# Side-chain edits in a nanobody directed at a bacterial 8-oxo-dGTP diphosphatase

Target sequence: MKPTLNVVAGIIWRNEHYLAVERPEGANMAGWWEFPGGKIEESETAEQALVRELQEELGITPQKFSFWQEVSHIYDDFTVQLHFYHVREFSGEVQALEQQKMEWIDPNHTVSLPFLPADIPIVEALHL

Starting nanobody sequence: QVKLEESGGGLVQAGGSLRLSCAASGRTFGNYDMGWFRQTPGKERELVAAISGDGSITHYADSVKGRFTISRDNAKSTVYLQMNSLKPEDTAVYYCAAVVYSLTEDYWGPGTQVTVSS

Predicted structure:
């Protein structure tokens, strides 16, 4: 039986731009970009995981957020189920608490950042 | 852990073609999304093309769209970059990269040089 990895991701809006982050790497060179978020733990709802992950990674607390869509990606040994939320309001100041690079993306412009392939359909869907 | 090794680089005249290969060994190849990046001296590494684990999603940099094609053969644990209509601006070291969406570890090959003469 192939396990499912449930992941929550936040599309965090500020001034009509959304936030992208470079994947945090230990000793490895970073190169791939993604939406902030992380694994949903067995004892959590997706919304609880979103709040926890954004607090841990960015130091913000989502206050106005809503489910947008769910995307499934099938691999040989597992499936990744992505739960995307729009985050329209948050408290706190965005900080790189994992020392990650961050960019605020204008959806009216072509995105050149190297997003993970699984995130590309979302980036395209956000393009105005 | 996966180990990546690129091959197929070399010198080619403008307008020509090359096919890069990246062989993977180690963990199950079908669990990795793959990409080709390139870097010229003094510049940051840039994405050229990316492909999802099952091959259903592909993405290309604007500068190579219509000229380059990424593909994968999971049975051979290999990802390819077919480069057609090459331009001197395509001259760079090309790196194969692997990523697992759910993990924080990303993998890179040592790179292969592509030189396009005018």
């Amino acid at each position: 039986m192939k396990p499912t990895l449930n992941v929550v991701a936040g599309i965090i809006w500020r001034n009509e731009h959304y936030l992208a982050v470079e994947r945090p790497e230990g000793a490895n060179m970073a190169g791939w970009w993604e939406f902030p978020g992380g694994k949903i733990e067995e004892s959590e709802t997706a919304e609880q995981a979103l709040v926890r992950e954004l607090q841990e990674e960015l130091g913000i607390t989502p206050q106005k957020f809503s489910f947008w869509q769910e995307v499934s990606h099938i691999y040989d040994d597992f499936t990744v189920q992505l739960h995307f939320y729009h985050v329209r309001e948050f408290s706190g100041e965005v900080q790189a608490l994992e020392q990650q690079k961050m960019e605020w993306i204008d959806p009216n412009h072509t995105v050149s950042l190297p997003f993970l392939p699984a995130d590309i359909p979302i980036v395209e869907a956000l393009h105005l | 852990q996966v180990k990546l090794e690129e091959s197929g680089g070399g010198l080619v005249q403008a307008g020509g073609s090359l096919r890069l290969s990246c062989a993977a060994s180690g963990r199950t190849f079908g669990n990795y999304d793959m990409g080709w990046f390139r870097q010229t001296p003094g510049k940051e590494r840039e994405l050229v093309a990316a492909i999802s684990g099952d091959g259903s999603i592909t993405h290309y940099a604007d500068s190579v769209k219509g000229r380059f094609t990424i593909s994968r053969d999971n049975a051979k644990s290999t990802v390819y970059l077919q480069m057609n209509s090459l331009k001197p601006e395509d001259t760079a070291v090309y790196y194969c990269a692997a990523v697992v969406y759910s993990l924080t570890e990303d993998y890179w090959g040592p790179g292969t040089q592509v030189t396009v003469s005018s």

The site on the diphosphatase combines loops with nonpolar surface. The binder's CDR1 lies along the target loop from Tyr75 to Phe78, CDR2 meets the helix bearing Ile120 and Pro121, and CDR3 reaches target Arg23 and Val80. Framework and CDR residues together surround target Trp32. Numbering is sequential along each chain and follows no antibody scheme.

All structures and binding changes described here are computational predictions, not experimental observations. Each variant is made from, and compared with, the best design so far, called the working design. Edited residues always belong to the binder.

## 1. Positions 30 and 54

With aspartate in place of Gly30 and leucine in place of Asp54, the variant is predicted to bind much worse. Gly30 forms a backbone-to-backbone hydrogen bond with target Asp76. Asp30 loses it and brings a like charge close to that residue. Position 54 only grazes target Ile74 either way, so position 30 is the likelier cause. The starting sequence remains the working design.

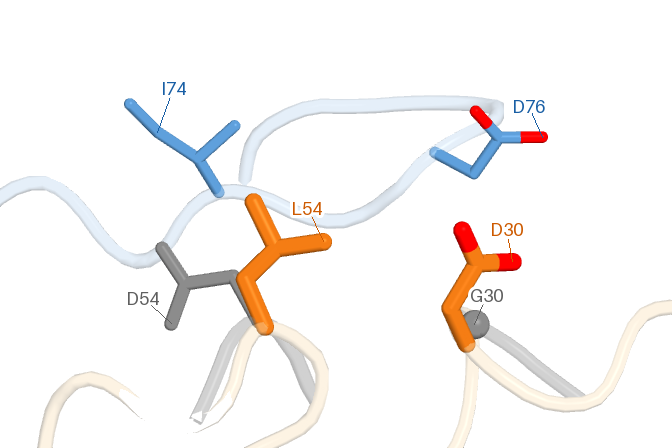
Asp30 and Leu54 near target Ile74 and Asp76, with old side chains in gray, new ones in orange and target residues in blue. Throughout, dashed lines are the polar contacts of just the one model drawn; some don't hold up in repeat predictions, and the text doesn't count them.

## 2. Positions 30, 52 and 105

Isoleucine in place of Gly30, alanine in place of Ser52 and arginine in place of Glu105 are computed to be strongly unfavorable. The variant cannot be placed reliably on the target, leaving its contacts unknown. Of the residues replaced, only Gly30 has a substantial contact, which tentatively implicates it again. The edits are dropped.

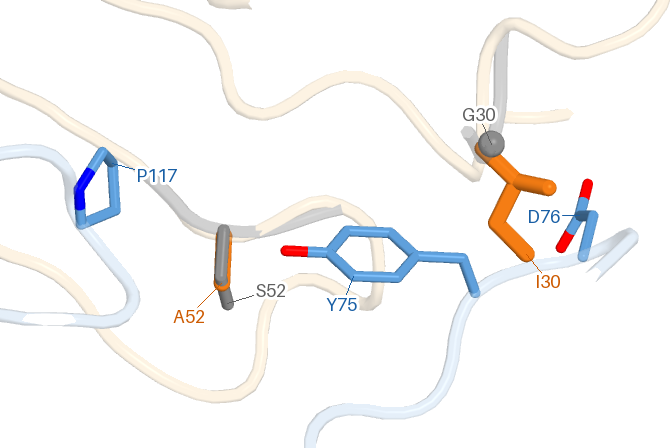
Ile30 and Ala52, overlaid on the earlier design's pose, with target Tyr75, Asp76 and Pro117.

## 3. Positions 31, 102 and 104

Aspartate in place of Asn31, tryptophan in place of Ser102 and asparagine in place of Thr104 are predicted to boost binding. Where serine hardly reaches the target, the indole of Trp102 lies against target Val7, Ala9, Gly37, Gly38 and Leu82, plausibly burying more nonpolar surface. Asp31 retains hydrogen bonds to the backbone of target Asp76 and Asp77, though it trades a further bond to Asp77 for a like-charge approach. Asn104 stays peripheral. All three edits enter the working design, their separate contributions unresolved.

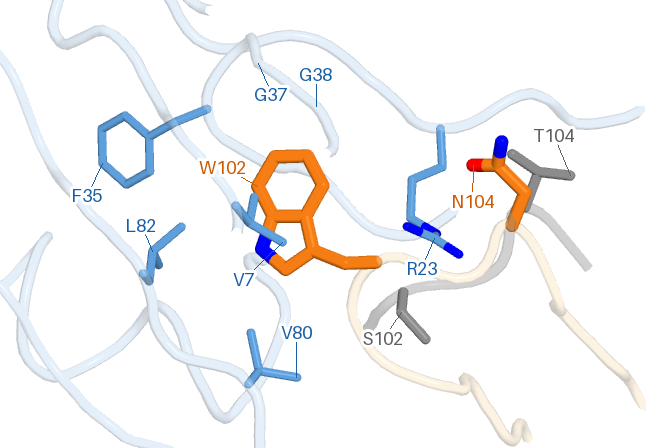
Trp102 and Asn104 with target Val7, Arg23, Gly37, Gly38 and Leu82.

## 4. Positions 31, 54 and 102

With asparagine in place of Asp31, serine in place of Asp54 and leucine in place of Trp102, predicted binding is greatly reduced. Leu102 and Ser54 make no lasting contact. Asn31 leaves the target's Asp76–Asp77 backbone for Tyr75, which binder Asp33 no longer rests against. Since asparagine bonds to that backbone in the starting design, the combination may be shifting CDR1. The working design stands.

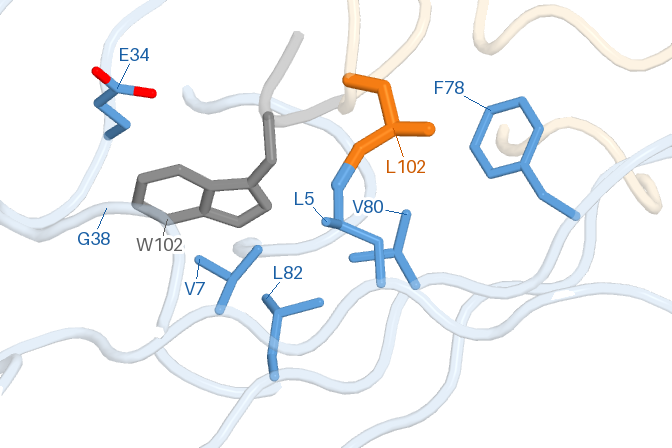
Leu102 with target Leu5, Val7, Gly38, Phe78 and Leu82.

## 5. Positions 33, 53 and 57

Tryptophan in place of Asp33, phenylalanine in place of Gly53 and leucine in place of Ile57 give a variant predicted to bind far worse. Its orientation is too uncertain for contacts to be read. Asp33 hydrogen-bonds to target Tyr75 and Gly53 sits near the same ring, so two large aromatic side chains may crowd it. None of the edits is kept.

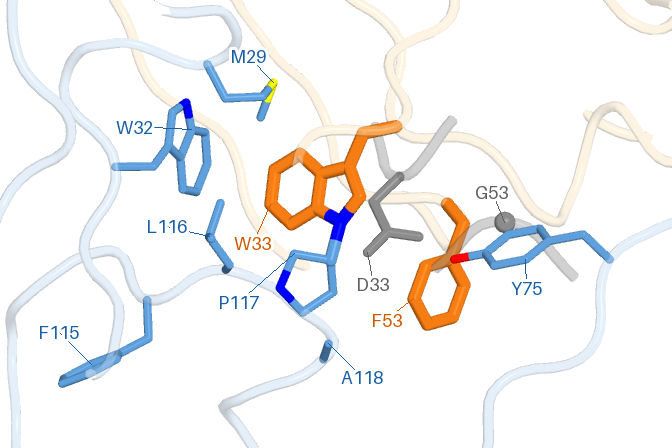
Trp33 and Phe53 with target Trp32, Tyr75 and Pro117.

## 6. Positions 32, 53 and 101

With leucine in place of Tyr32, alanine in place of Gly53 and leucine in place of Tyr101, predicted binding is improved. The methyl group of Ala53 reaches target Tyr75, while position 32 stays out of contact. Leu101 retains target Tyr75, Val80 and Ala118 but gives up several of tyrosine's contacts, including a hydrogen bond to target Asp119. Elsewhere, binder Ile57 gains target Ile120 and binder Asp106 gains target Trp32, suggesting a closer overall fit. This becomes the working design.

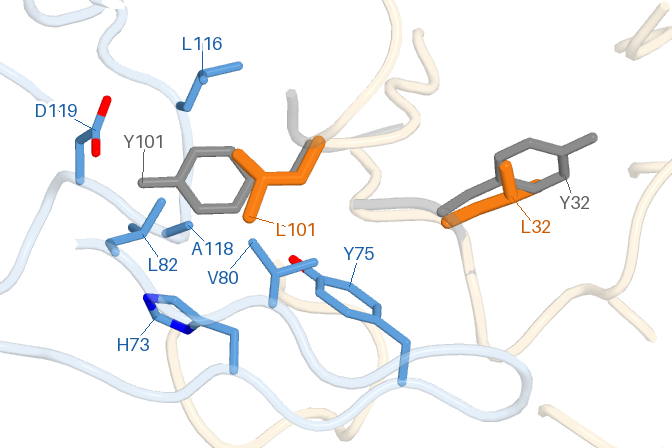
Leu101 and Leu32 with target Tyr75, Val80, Ala118 and Asp119.

## 7. Positions 30, 31 and 57

Lysine in place of Gly30, tryptophan in place of Asp31 and leucine in place of Ile57 are predicted to diminish binding sharply. Lys30 forms a salt bridge with target Asp76, but positions 30 and 31 both lose their hydrogen bonds to the target backbone, and binder Asp33 releases target Tyr75. Leu57 keeps target Pro121 but loses Pro117 and Ile120. Charge complementarity apparently cannot offset these losses, and the variant is set aside.

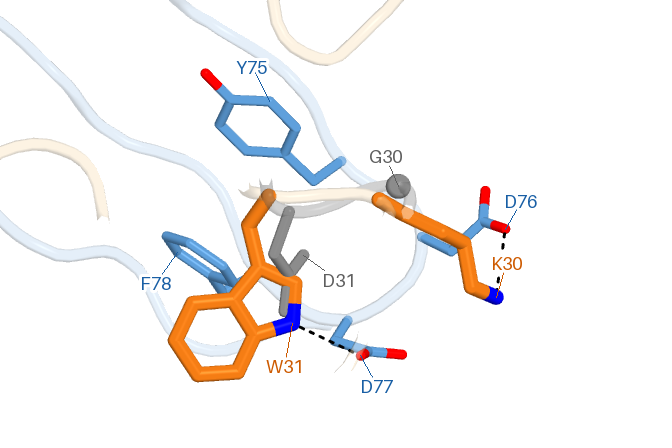
Trp31 and Lys30 with target Tyr75, Asp76, Asp77 and Phe78.

## 8. Positions 100 and 103

With aspartate in place of Val100 and glutamate in place of Leu103, the variant is predicted to bind better. Asp100 only skims target Phe78, and position 103 loses its backbone hydrogen bond to target Arg23, so direct contacts do not explain the gain. CDR3 seems instead to resettle: binder Asn104 now hydrogen-bonds to target Arg23, and binder Trp102 reaches target Pro3 while leaving Tyr75 and Val80. Both edits join the working design.

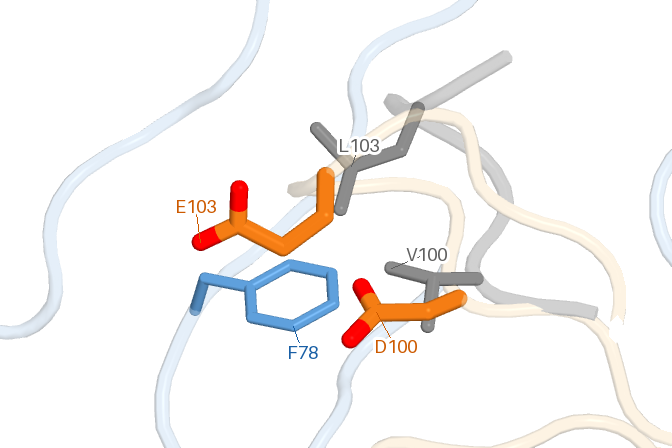
Asp100 and Glu103, shown with target Phe78.

## 9. Positions 31 and 35

Leucine in place of Asp31 and alanine in place of Gly35 are computed to be highly unfavorable. Leu31 still touches the target's Asp76–Phe78 loop, but its side chain cannot hydrogen-bond to the backbone there. Ala35 meets target Trp32 while binder Leu47 and Ala50 lose that ring, as though the added methyl displaces it. Neither edit is retained.

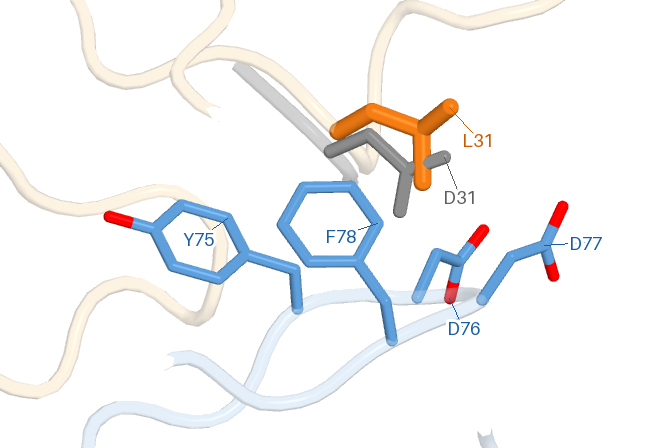
Leu31 beside target Tyr75, Asp76, Asp77 and Phe78.

## 10. Positions 57 and 100

With leucine in place of Ile57 and tyrosine in place of Asp100, predicted binding is reduced. Leu57 again holds target Pro121 without Ile120, suggesting that isoleucine's branching fits this helix better. Tyr100 adds a backbone hydrogen bond to target Arg23, but its ring finds no partner. The working design is unchanged.

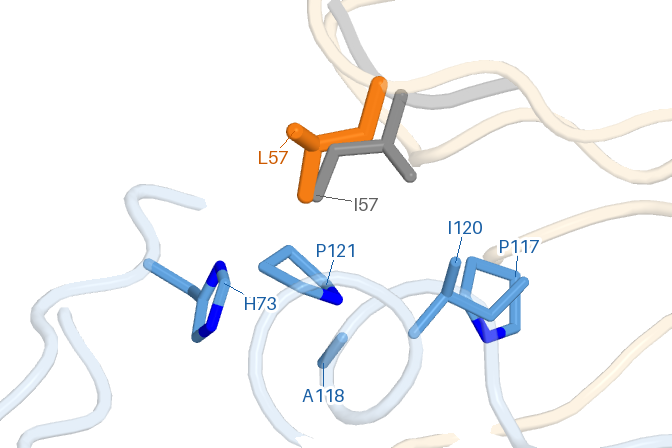
Leu57 with target Pro117, Ile120 and Pro121.

## 11. Positions 28, 31 and 100

Methionine in place of Thr28, serine in place of Asp31 and isoleucine in place of Asp100 yield a variant predicted to bind worse. Met28 loses threonine's hydrogen bond to target Asp77, and the shorter Ser31 bonds to the backbone of Asp77 but no longer Asp76. The Ile100 backbone engages target Arg23 as binder Asn104 releases it. A new salt bridge from binder Arg27 to target Asp77 seemingly fails to compensate, and the edits are discarded.

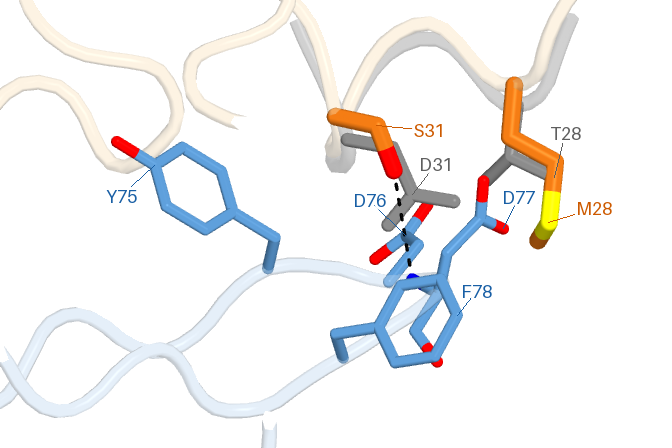
Ser31 and Met28 with target Asp76, Asp77 and Phe78.

## 12. Positions 58 and 102

With isoleucine in place of Thr58 and arginine in place of Trp102, predicted binding is essentially unchanged. Position 58 makes no persistent contact in either form. Arg102 keeps target Phe78 but loses Pro3 and Leu5, suggesting that a long side chain can substitute for the indole at this stage. The working design keeps Thr58 and Trp102.

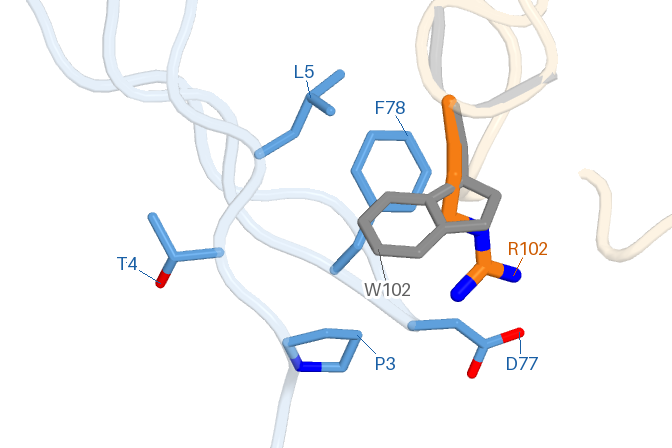
Arg102 with target Pro3, Leu5 and Phe78.

## 13. Positions 28 and 34

Alanine in place of Thr28 and tryptophan in place of Met34 are computed to be about neutral. Ala28 gives up contact with target Asp76 and the hydrogen bond to Asp77, so these appear dispensable. Trp34, like methionine, only brushes target Trp32 and Pro117. The edits are not carried forward.

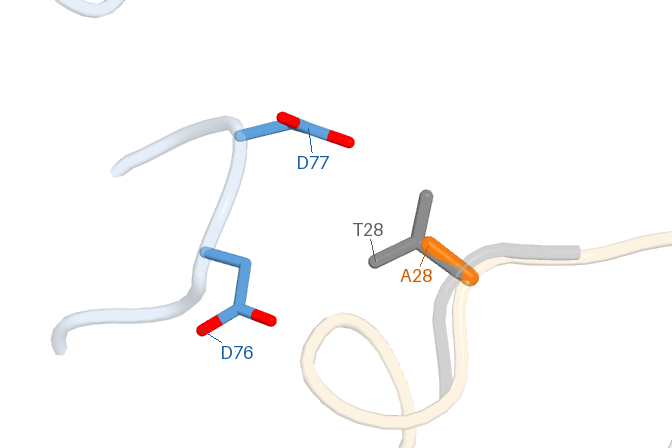
Ala28 near target Asp76 and Asp77.

## 14. Positions 28, 31 and 50

Isoleucine in place of Thr28, leucine in place of Asp31 and proline in place of Ala50 are predicted to diminish binding. Ile28 and Leu31 both lose their hydrogen bonds to the target loop, and the tolerance of Ala28 makes position 31 the stronger suspect. Pro50 keeps target Trp32 and adds Pro117 and Ile120, but binder His59 loses Ile120. The working design stays as it is.

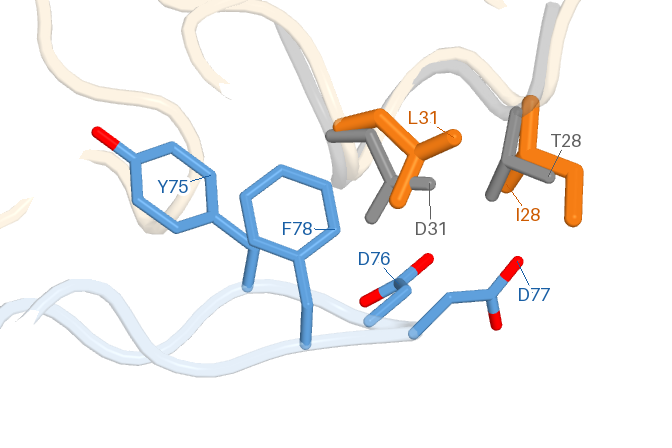
Leu31 and Ile28 with target Asp76, Asp77 and Phe78.

## 15. Positions 31, 100 and 102

With asparagine in place of Asp31, valine in place of Asp100 and leucine in place of Trp102, the variant is predicted to bind worse. Local contacts explain this poorly: Asn31 preserves the hydrogen bonds to the target backbone, and Leu102 lies against target Leu5, Val7, Lys39 and Val80. The cost may lie elsewhere. The Val100 backbone binds target Arg23 while binder Asn104 lets go, and binder Glu44 loses its salt bridge to target Lys101. No edit is adopted.

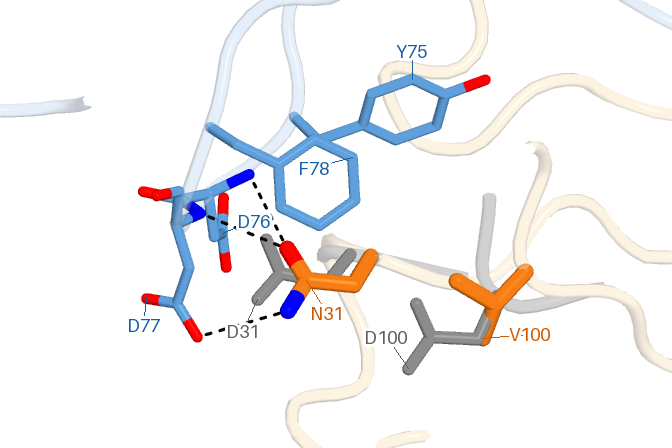
Asn31 and Val100 with target Asp76, Asp77 and Phe78.

## 16. Positions 33, 97 and 100

With glutamate in place of Asp33, valine in place of Ala97 and lysine in place of Asp100, predicted binding is severely reduced. Glu33 keeps the hydrogen bond to target Tyr75 and adds one to the backbone of Ala118. Val97 still meets target Trp32, and the Lys100 backbone bonds to target Arg23. However, binder Phe37 loses target Gly31 and binder Asp31 loses target Phe78, hinting that the larger side chains disturb the fit. The variant is dropped.

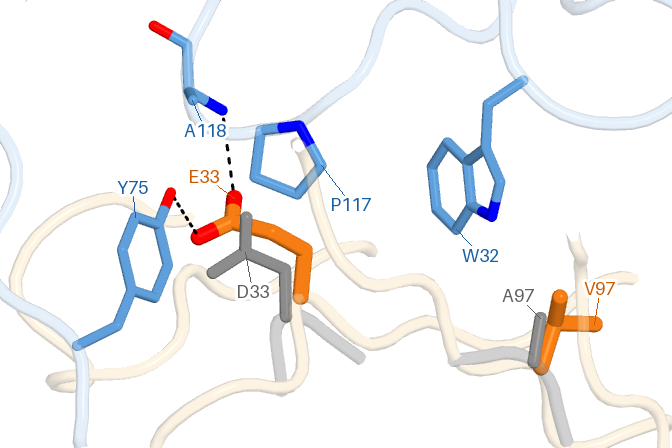
Glu33 and Val97 with target Trp32, Tyr75, Pro117 and Ala118.

## 17. Positions 54, 101 and 106

Tyrosine in place of Asp54, valine in place of Leu101 and phenylalanine in place of Asp106 are computed to be unfavorable. Tyr54 gains contact along target Ile74 to Asp76, with hydrogen bonds to the latter. The shorter Val101 keeps target Val80 but loses Tyr75. Phe106 adds target Met29 and Leu116 while forfeiting the salt bridge to Arg23. These losses plausibly outweigh the added surface, and the working design is retained.

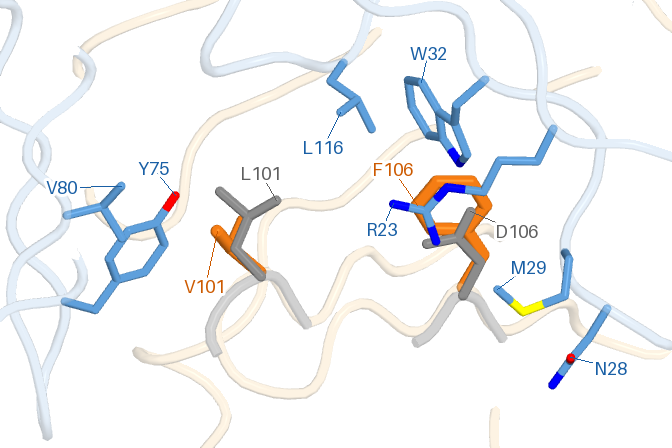
Phe106 and Val101 with target Arg23, Met29, Tyr75, Val80 and Leu116.

## The resulting design and what the target favors

The best design is variant 8, which carries Asp31, Leu32, Ala53, Asp100, Leu101, Trp102, Glu103 and Asn104. It is predicted to bind far better than the starting nanobody, and its interface is modelled with confidence.

Final sequence: QVKLEESGGGLVQAGGSLRLSCAASGRTFGDLDMGWFRQTPGKERELVAAISADGSITHYADSVKGRFTISRDNAKSTVYLQMNSLKPEDTAVYYCAAVDLWENEDYWGPGTQVTVSS

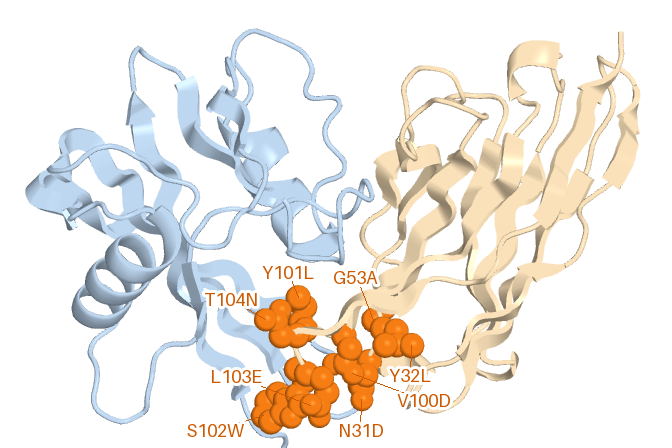
The final complex, with the target in pale blue, the binder in pale orange and side chains that differ from the start as orange spheres.

Along the target's Tyr75–Phe78 loop, the predictions favor glycine at binder position 30 and aspartate at 31, both hydrogen-bonded to the target backbone. Binder Asp33, Ala53 and Leu101 surround target Tyr75 with a short polar group and modest nonpolar ones. Target Trp32 is best served by binder Phe37, Leu47, Ala50, Ala97 and Val99, with position 35 left as glycine, and the target's Ile120–Pro121 surface by binder Ile57.

In CDR3, the predictions favor Asn104 and Asp106 as polar partners for target Arg23, and a large side chain, tryptophan or arginine, at 102. They also favor Asp100 despite its slight contact: every replacement comes with a backbone bond to target Arg23 and reduced predicted binding.

The changes to avoid are a side chain at 30, replacement of Asp31 or Asp100, leucine at 57, loss of the Asp106 salt bridge, and added bulk at 33, 35 or 97. Because the edits come in groups, these preferences are inferences, firmest where a pattern recurs across variants.